Our target is a DUF4911 domain-containing protein from Flavobacterium, with this sequence: MNFYQLTILHKDSLHISTIQRFAHTYGAVYSAPTNNKDGITFEFEFPTYNQMKDFIAALDTLNPRLFSK

We start from an antibody Fv, numbered sequentially along each chain: VH: QVQLQESGPGLVKPSETLSLTCTVSGGSISNHLYSWVRQPPGKGLEWIGYIGYRGRTKYNPSLKSRLTISVDMSKSQFSLTLSSATAADTAVYYCARFETDEDIGLITYWGQGTLVTVSS VL: DIVMTQSPLSLPVTPGEPASISCRSSQSLLYNGVYNELAWYLQKPGQSPQLLIYLASNRFSGVPDRFSGSGSGTDFTLKISRVEAEDVGVYYCMQYLRIQYTFGQGTRLEIK

All the structures and binding outcomes here are computed predictions, and none comes from an experiment.

Let's begin with VH K58R/T108S. In this variant, the binder's predicted hold on the target is stronger than in the parent, our starting design. VH Lys58, in CDR-H2, hydrogen bonds to the backbone of target Pro64, whereas the arginine only brushes target Pro64 and Arg65. VH position 108, in CDR-H3, makes no lasting contact as either threonine or serine. So the contacts don't explain the gain. Both substitutions go forward into the new parent.

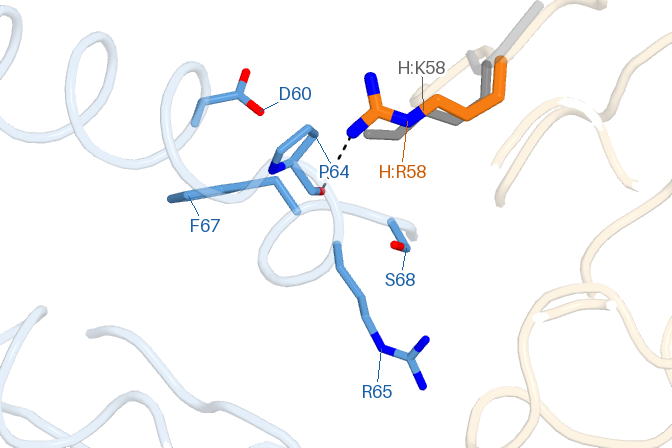
VH K58R is shown near target Asp60, Pro64, Arg65 and Phe67, with the old side chain gray, the new one orange and target residues blue. The close-ups each come from a single predicted structure, whose polar contacts are dashed; the text follows the consensus of the predictions, so the two can differ.

With VH D101S/VL N32F in place, the binder is predicted to underperform the parent by a wide margin. VH Asp101, in CDR-H3, forms a salt bridge with target Lys69. VL Asn32, in CDR-L1, hydrogen bonds to the target's Ser13 and Lys11 backbone and rests against its Leu14. Serine has no charge and a phenyl ring cannot make those hydrogen bonds, which may be why the variant has no reliable placement on the target. We keep the parent.

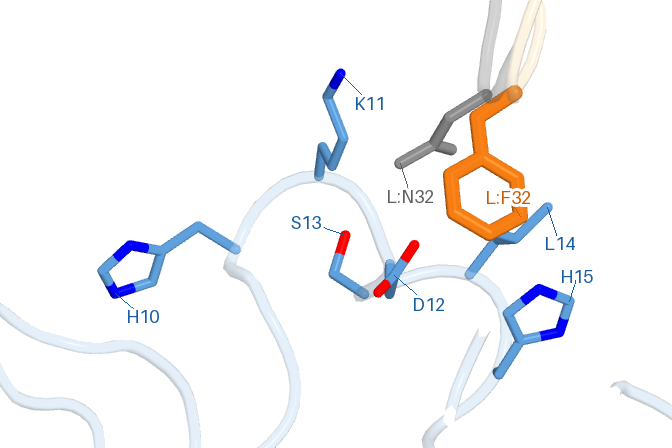
VL N32F is overlaid on the parent's pose, beside target residues His10 through His15.

The VH R54S/VL L97S variant's affinity is estimated to be lower than the parent's. VL position 97, in CDR-L3, keeps its backbone hydrogen bond to target Arg65. But in CDR-H2, VH Ser54 loses the packing and backbone hydrogen bond that arginine makes with target Lys69. VH Arg56 also stops packing against target Ser68 and Lys69, as does VH Glu102 against target Leu9. That suggests a loosening on the VH side, and neither substitution is kept.

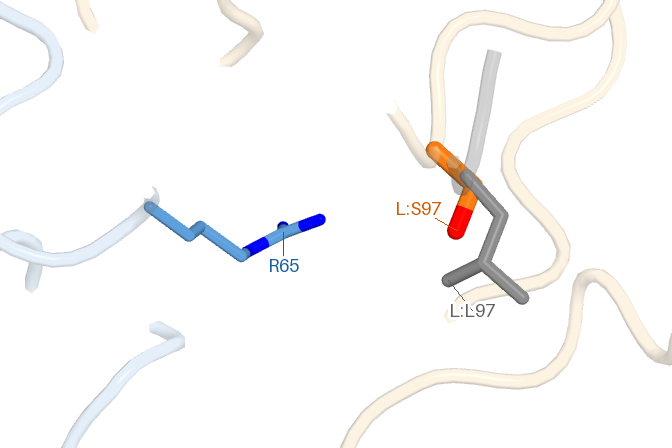
VL L97S is shown beside target Arg65.

Next comes VH D103E/VL L97K, and here the modelled hold on the target is stronger. The contacts are of the same kind before and after: VH position 103, in CDR-H3, forms a salt bridge with target Lys11, and the backbone of VL position 97 bonds to target Arg65. Glutamate's extra methylene may let it reach the lysine more comfortably, but we can't assign the credit to either substitution alone. Both are carried forward, and this design becomes the parent.

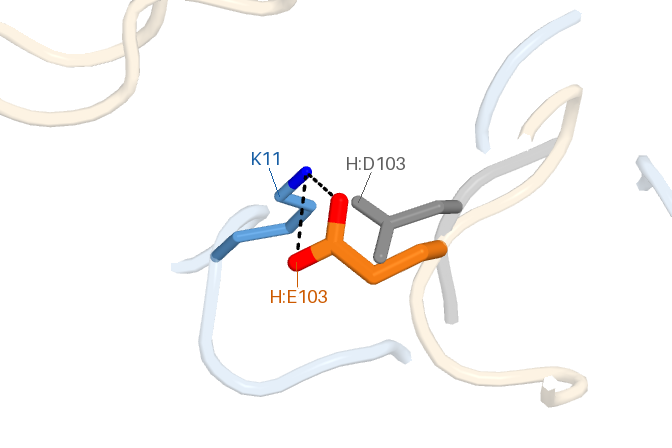
VH D103E is shown beside target Lys11.

With VH Y53Q/VL Y35Q, the binder is expected to fall far short of this new parent. VH Tyr53, in CDR-H2, lies against target Lys69 and pairs with its backbone, while glutamine hardly reaches it. VH Arg54 loses its grip on that lysine too, and VH Tyr50 stops packing against target Ser68. In CDR-L1, VL Gln35 trades packing against target Lys11 for a hydrogen bond, and VH Ile104 gains contact with target Leu9. Apparently these don't make up for the losses along CDR-H2.

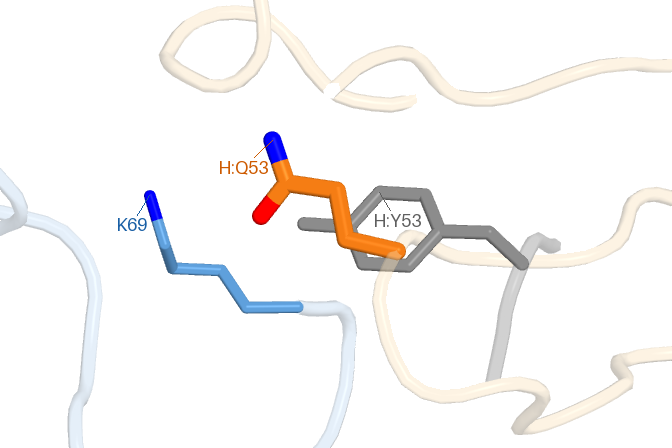
VH Y53Q is shown beside target Lys69.

For VH G52A/E102R, estimated affinity is far below the parent's. VH Gly52, in CDR-H2, grazes target Lys69, and alanine there has no stable contact. In CDR-H3, VH Glu102 rests on target Leu9, but the arginine hydrogen bonds to the backbones of target Thr61 and Leu62, lies against Asn63, and bonds through its own backbone to Arg65. Notice that the binder now sits in a different pose, so these new contacts aren't simply added to the old interface.

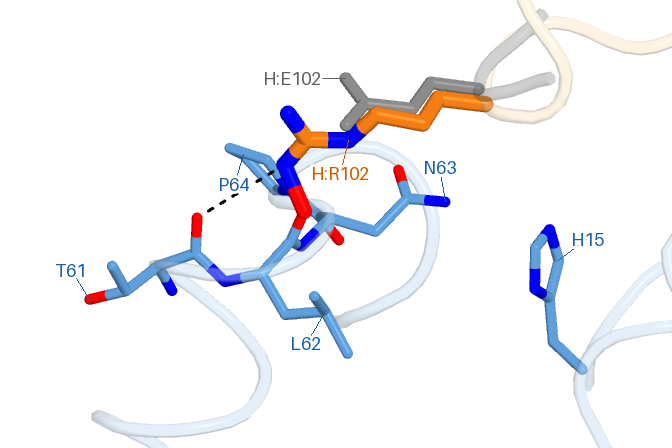
VH E102R is shown near target Thr61, Leu62 and Asn63, with the parent overlaid on the variant's pose.

In the VH R54Q/VL Y31W variant, the predicted hold is much weaker. In the parent, VL Tyr31 of CDR-L1 nestles among target Lys11, Asp12, Leu14 and Arg65, hydrogen bonding to Asp12, His15 and Arg65. Tryptophan is larger and lacks the hydroxyl, so it probably fits that polar site poorly. We also replace VH Arg54, a partner of target Lys69, and without a trustworthy pose we can't separate the two effects.

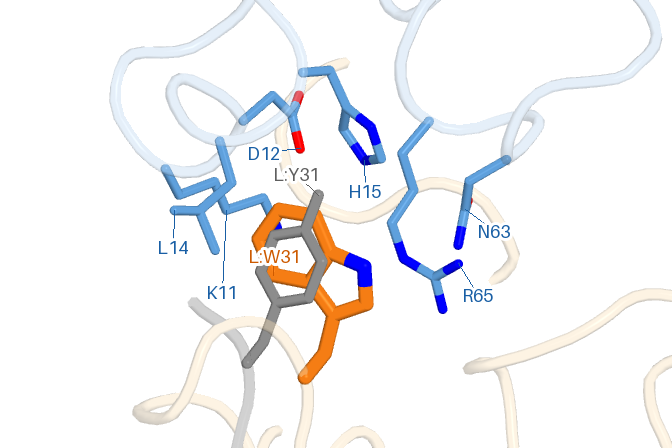
VL Y31W is shown among target Lys11, Asp12, Leu14, His15, Asn63 and Arg65.

With VH E103D/VL K97R in place, the binder is predicted to underperform the parent. The shorter acid still forms the salt bridge with target Lys11, and the VL backbone still bonds to target Arg65. What's new is that VL Arg97 puts its positive charge close to that target arginine. Repulsion is a plausible cost, though the acid's shorter reach may contribute. We stay with VH Glu103 and VL Lys97.

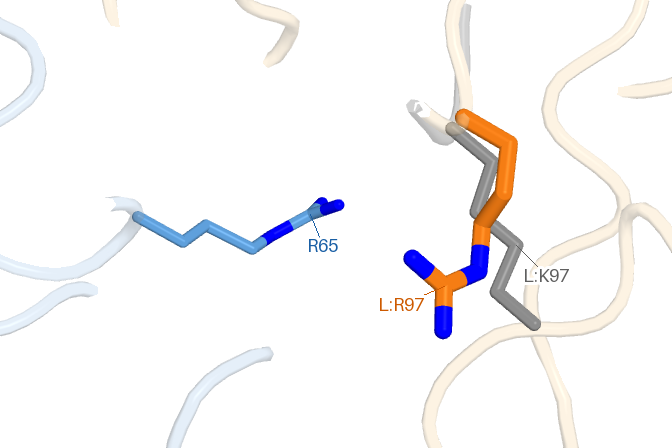
VL K97R is shown beside target Arg65.

The VH R58Y/I104P variant's computed affinity is far lower than the parent's. In the current parent, VH Arg58 hydrogen bonds to the backbones of target Pro64 and Phe67, and VH Ile104, in CDR-H3, leans on target Ser68. Tyrosine can't reproduce arginine's spread of hydrogen bond donors, and proline constrains the loop. Either could explain why no dependable pose emerges.

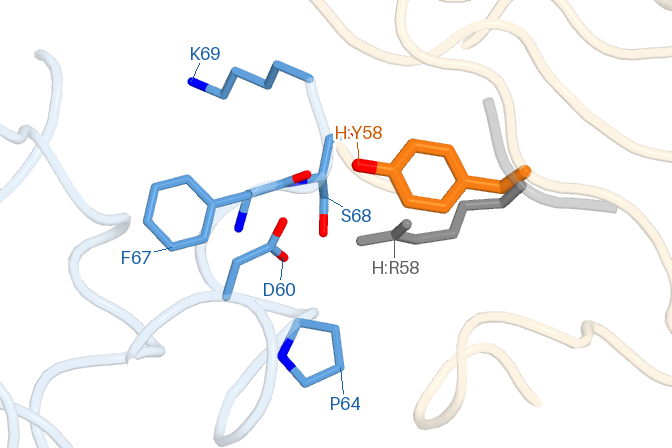
VH R58Y is overlaid on the parent's pose, near target Asp60, Pro64 and Phe67.

Now take VH Y53R/VL E37I, where the modelled hold is much weaker than the parent's. VL Glu37, in CDR-L1, forms salt bridges with both target Lys11 and Arg65, which isoleucine cannot do. Meanwhile, arginine puts a positive charge where VH Tyr53 meets target Lys69. The variant's placement is uncertain, but both substitutions look like poor matches for this basic surface.

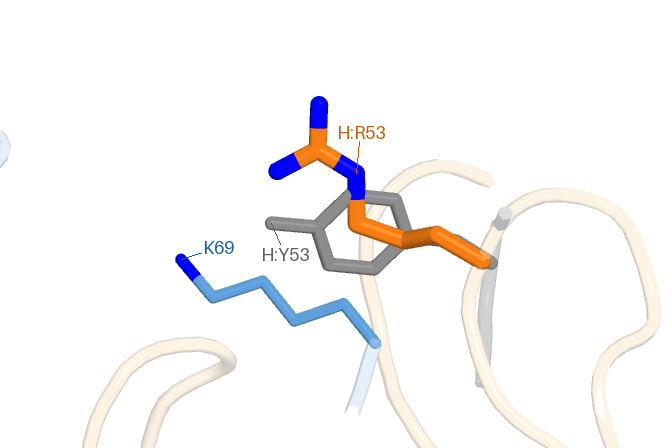
VH Y53R is overlaid on the parent's pose, beside target Lys69.

With VH G52I/D101W, the binder is expected to trail the parent badly. Both positions face target Lys69, the glycine touching it lightly and the aspartate pairing with its charge. Two bulky hydrophobic side chains would probably crowd the lysine while taking away its salt bridge, although there is no convincing pose in which to check that.

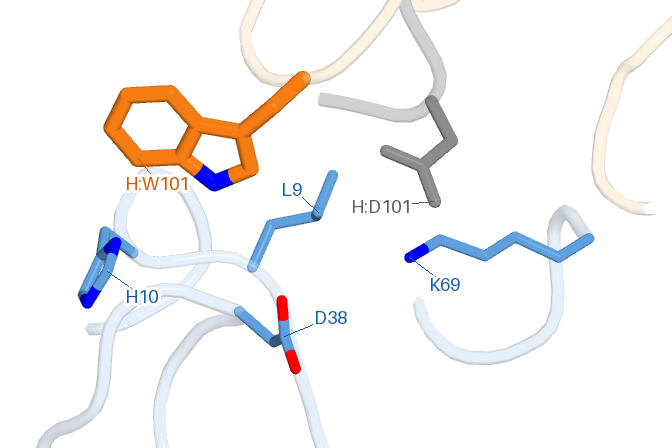
VH D101W is overlaid on the parent's pose, near target Leu9, His10, Asp38 and Lys69.

For VH G52S/VL Y35W, affinity is estimated to be lower than the parent's. VL Trp35 lies against target Lys11, as the tyrosine does. VH Ser52 makes fuller contact with target Lys69 than glycine, and VH Arg58 gains a salt bridge with target Asp60. Yet VH Tyr53 and Arg54 both lose their backbone bonds to target Lys69, and VH Arg56 no longer packs against target Ser68. Even a small side chain at VH position 52 may disturb that backbone pairing.

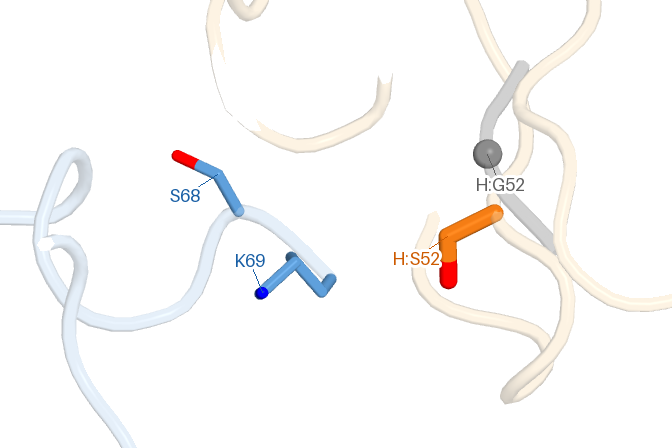
VH G52S is shown beside target Ser68 and Lys69.

In the VH L33N/Y50T variant, the predicted hold is far weaker. VH Leu33, in CDR-H1, only skims target Ser68 and Lys69. VH Tyr50, in CDR-H2, both presses against target Ser68 and hydrogen bonds to its backbone. Threonine is probably too short to do the same, and the leucine may help support the loops, but the variant gives us no reliable structure to judge from.

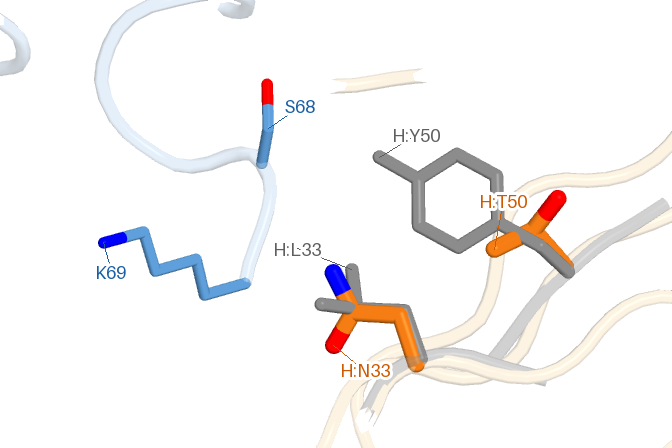
VH L33N/Y50T is overlaid on the parent's pose, near target Ser68 and Lys69.

With VL Y35S/K97W in place, the binder is computed to fall well behind the parent. VL Trp97 retains the backbone bond to target Arg65, but VL Ser35 gives up most of the tyrosine's contact with target Lys11. Nearby, VL Tyr31 comes away from target Leu14, and VL Asn32 loses its bond to target Ser13. A new salt bridge from VH Arg58 to target Asp60 doesn't offset the large drop. Perhaps the ring at VL position 35 helps seat all of CDR-L1.

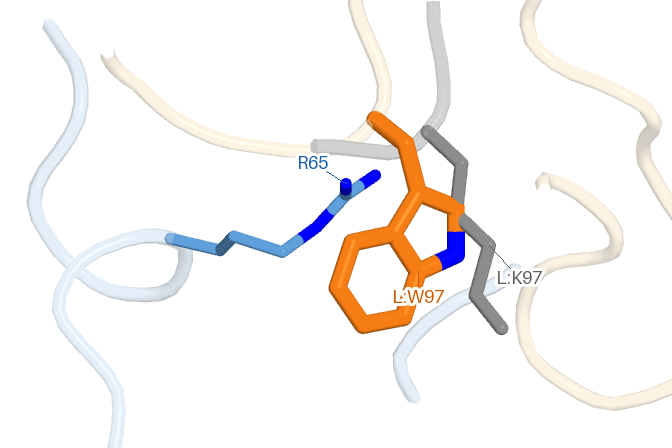
VL K97W is shown beside target Arg65.

The VH G55R/VL E37M variant's estimated affinity is far below the parent's. VH Gly55, in CDR-H2, sits just within reach of target Lys69, so arginine there could bring both crowding and repulsion. Methionine is roughly the size of VL Glu37 but has no charge to offer target Lys11 and Arg65. These remain inferences, since the variant doesn't settle into a credible pose.

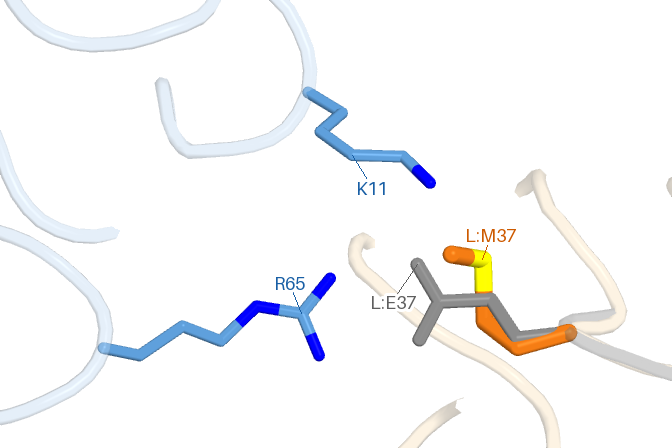
VL E37M is overlaid on the parent's pose, near target Lys11 and Arg65.

In the VH Y53P/VL K97R design, the modelled hold is much weaker. Proline removes the aromatic ring and the backbone NH of VH Tyr53, and it may bend the stretch that pairs with target Lys69. We have already seen VL Arg97 bring like charges together at target Arg65. Both could matter, but the binding geometry here is unresolved.

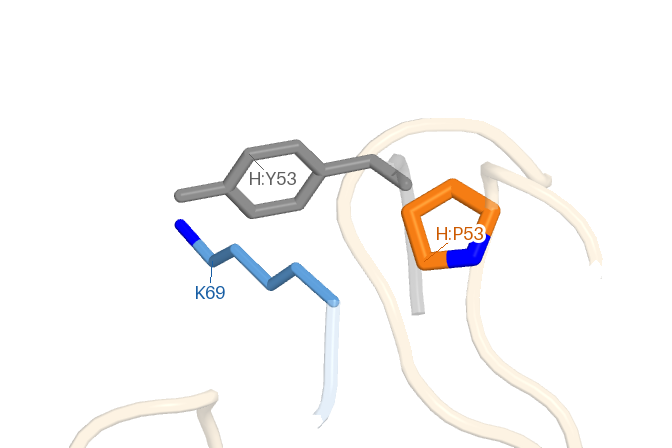
VH Y53P is shown beside target Lys69.

With VH D101G/I104Y, the binder is predicted to underperform the parent severely. Glycine removes the acid that pairs with target Lys69 and may make CDR-H3 floppier. Tyrosine needs more room than the isoleucine lying against target Ser68. No clear pose emerges to tell us which matters more.

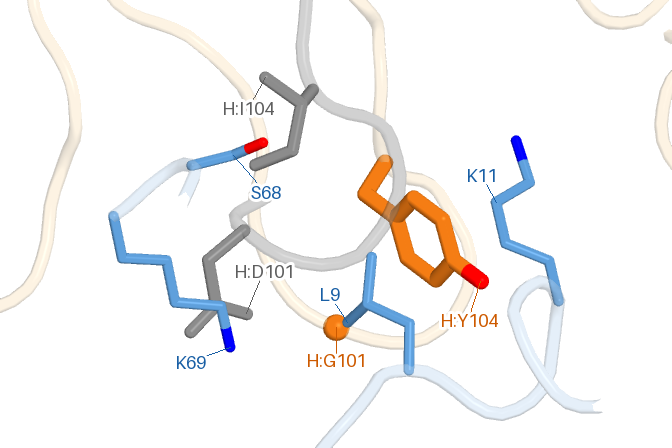
VH D101G/I104Y is overlaid on the parent's pose, near target Leu9, Lys11, Ser68 and Lys69.

For VH I104D/VL E37Y, computed affinity is far lower than the parent's. Aspartate replaces a hydrophobic side chain against target Ser68, and tyrosine replaces the acid bridging target Lys11 and Arg65. The variant can't be placed with confidence, but it seems that adding an acid at one spot doesn't compensate for removing one that is well positioned.

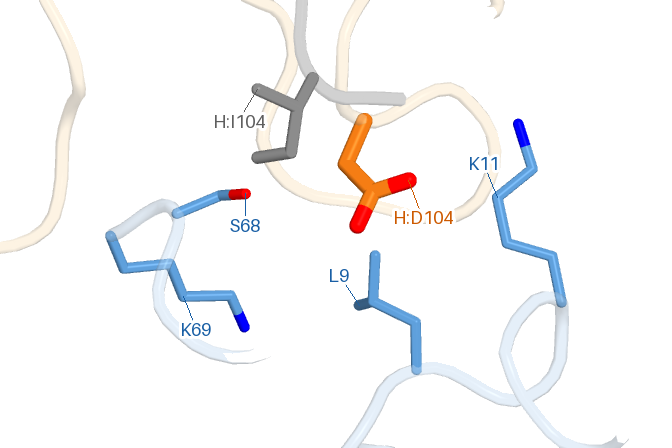
VH I104D is overlaid on the parent's pose, near target Leu9, Lys11, Ser68 and Lys69.

So the best design overall carries VH K58R/D103E/T108S and VL L97K. It is predicted to bind far better than our starting design, and its modelled interface is moderately confident.

Here is its sequence: VH: QVQLQESGPGLVKPSETLSLTCTVSGGSISNHLYSWVRQPPGKGLEWIGYIGYRGRTRYNPSLKSRLTISVDMSKSQFSLTLSSATAADTAVYYCARFETDEEIGLISYWGQGTLVTVSS VL: DIVMTQSPLSLPVTPGEPASISCRSSQSLLYNGVYNELAWYLQKPGQSPQLLIYLASNRFSGVPDRFSGSGSGTDFTLKISRVEAEDVGVYYCMQYKRIQYTFGQGTRLEIK

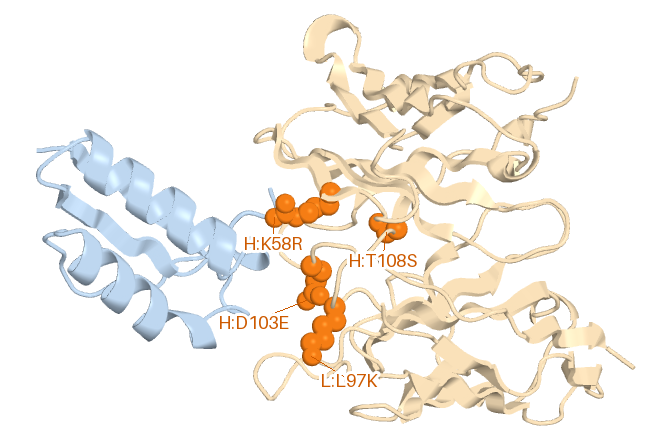
The whole final complex is shown with the target pale blue, the binder pale orange and the side chains that differ from the start as orange spheres.

What does this target want from a binder? Substitutions came in pairs, so lessons about single positions are inferences. The predictions favor acids placed against the target's basic residues: VH Asp101 for Lys69, VH Glu103 for Lys11, and VL Glu37 for both Lys11 and Arg65.

They also favor a CDR-H2 that grips the backbone at the end of the target chain. VH Tyr50 bonds to target Ser68, and VH Tyr53 and Arg54 pair with target Lys69, probably helped by the compact VH Gly52 and Gly55. VH Arg56 reaches target Asp60 and Phe67, and VH Arg58 reaches target Pro64 and Phe67. From CDR-H3, VH Ile104 adds a medium-sized hydrophobic side chain against target Ser68.

On the VL side, the predictions favor the hydrogen bonding side chains of Tyr31 and Asn32 along target residues Lys11 to His15, with an aromatic ring, preferably tyrosine, at VL position 35. VL position 97 bonds through its backbone, with lysine in the best combination.

Finally, the predictions argue against removing those acids, adding arginine right beside target Arg65 or Lys69, crowding the CDR-H2 glycines, or putting proline into the contact loops. In these models, a new contact is a poor trade when it costs the backbone pairing with target Lys69.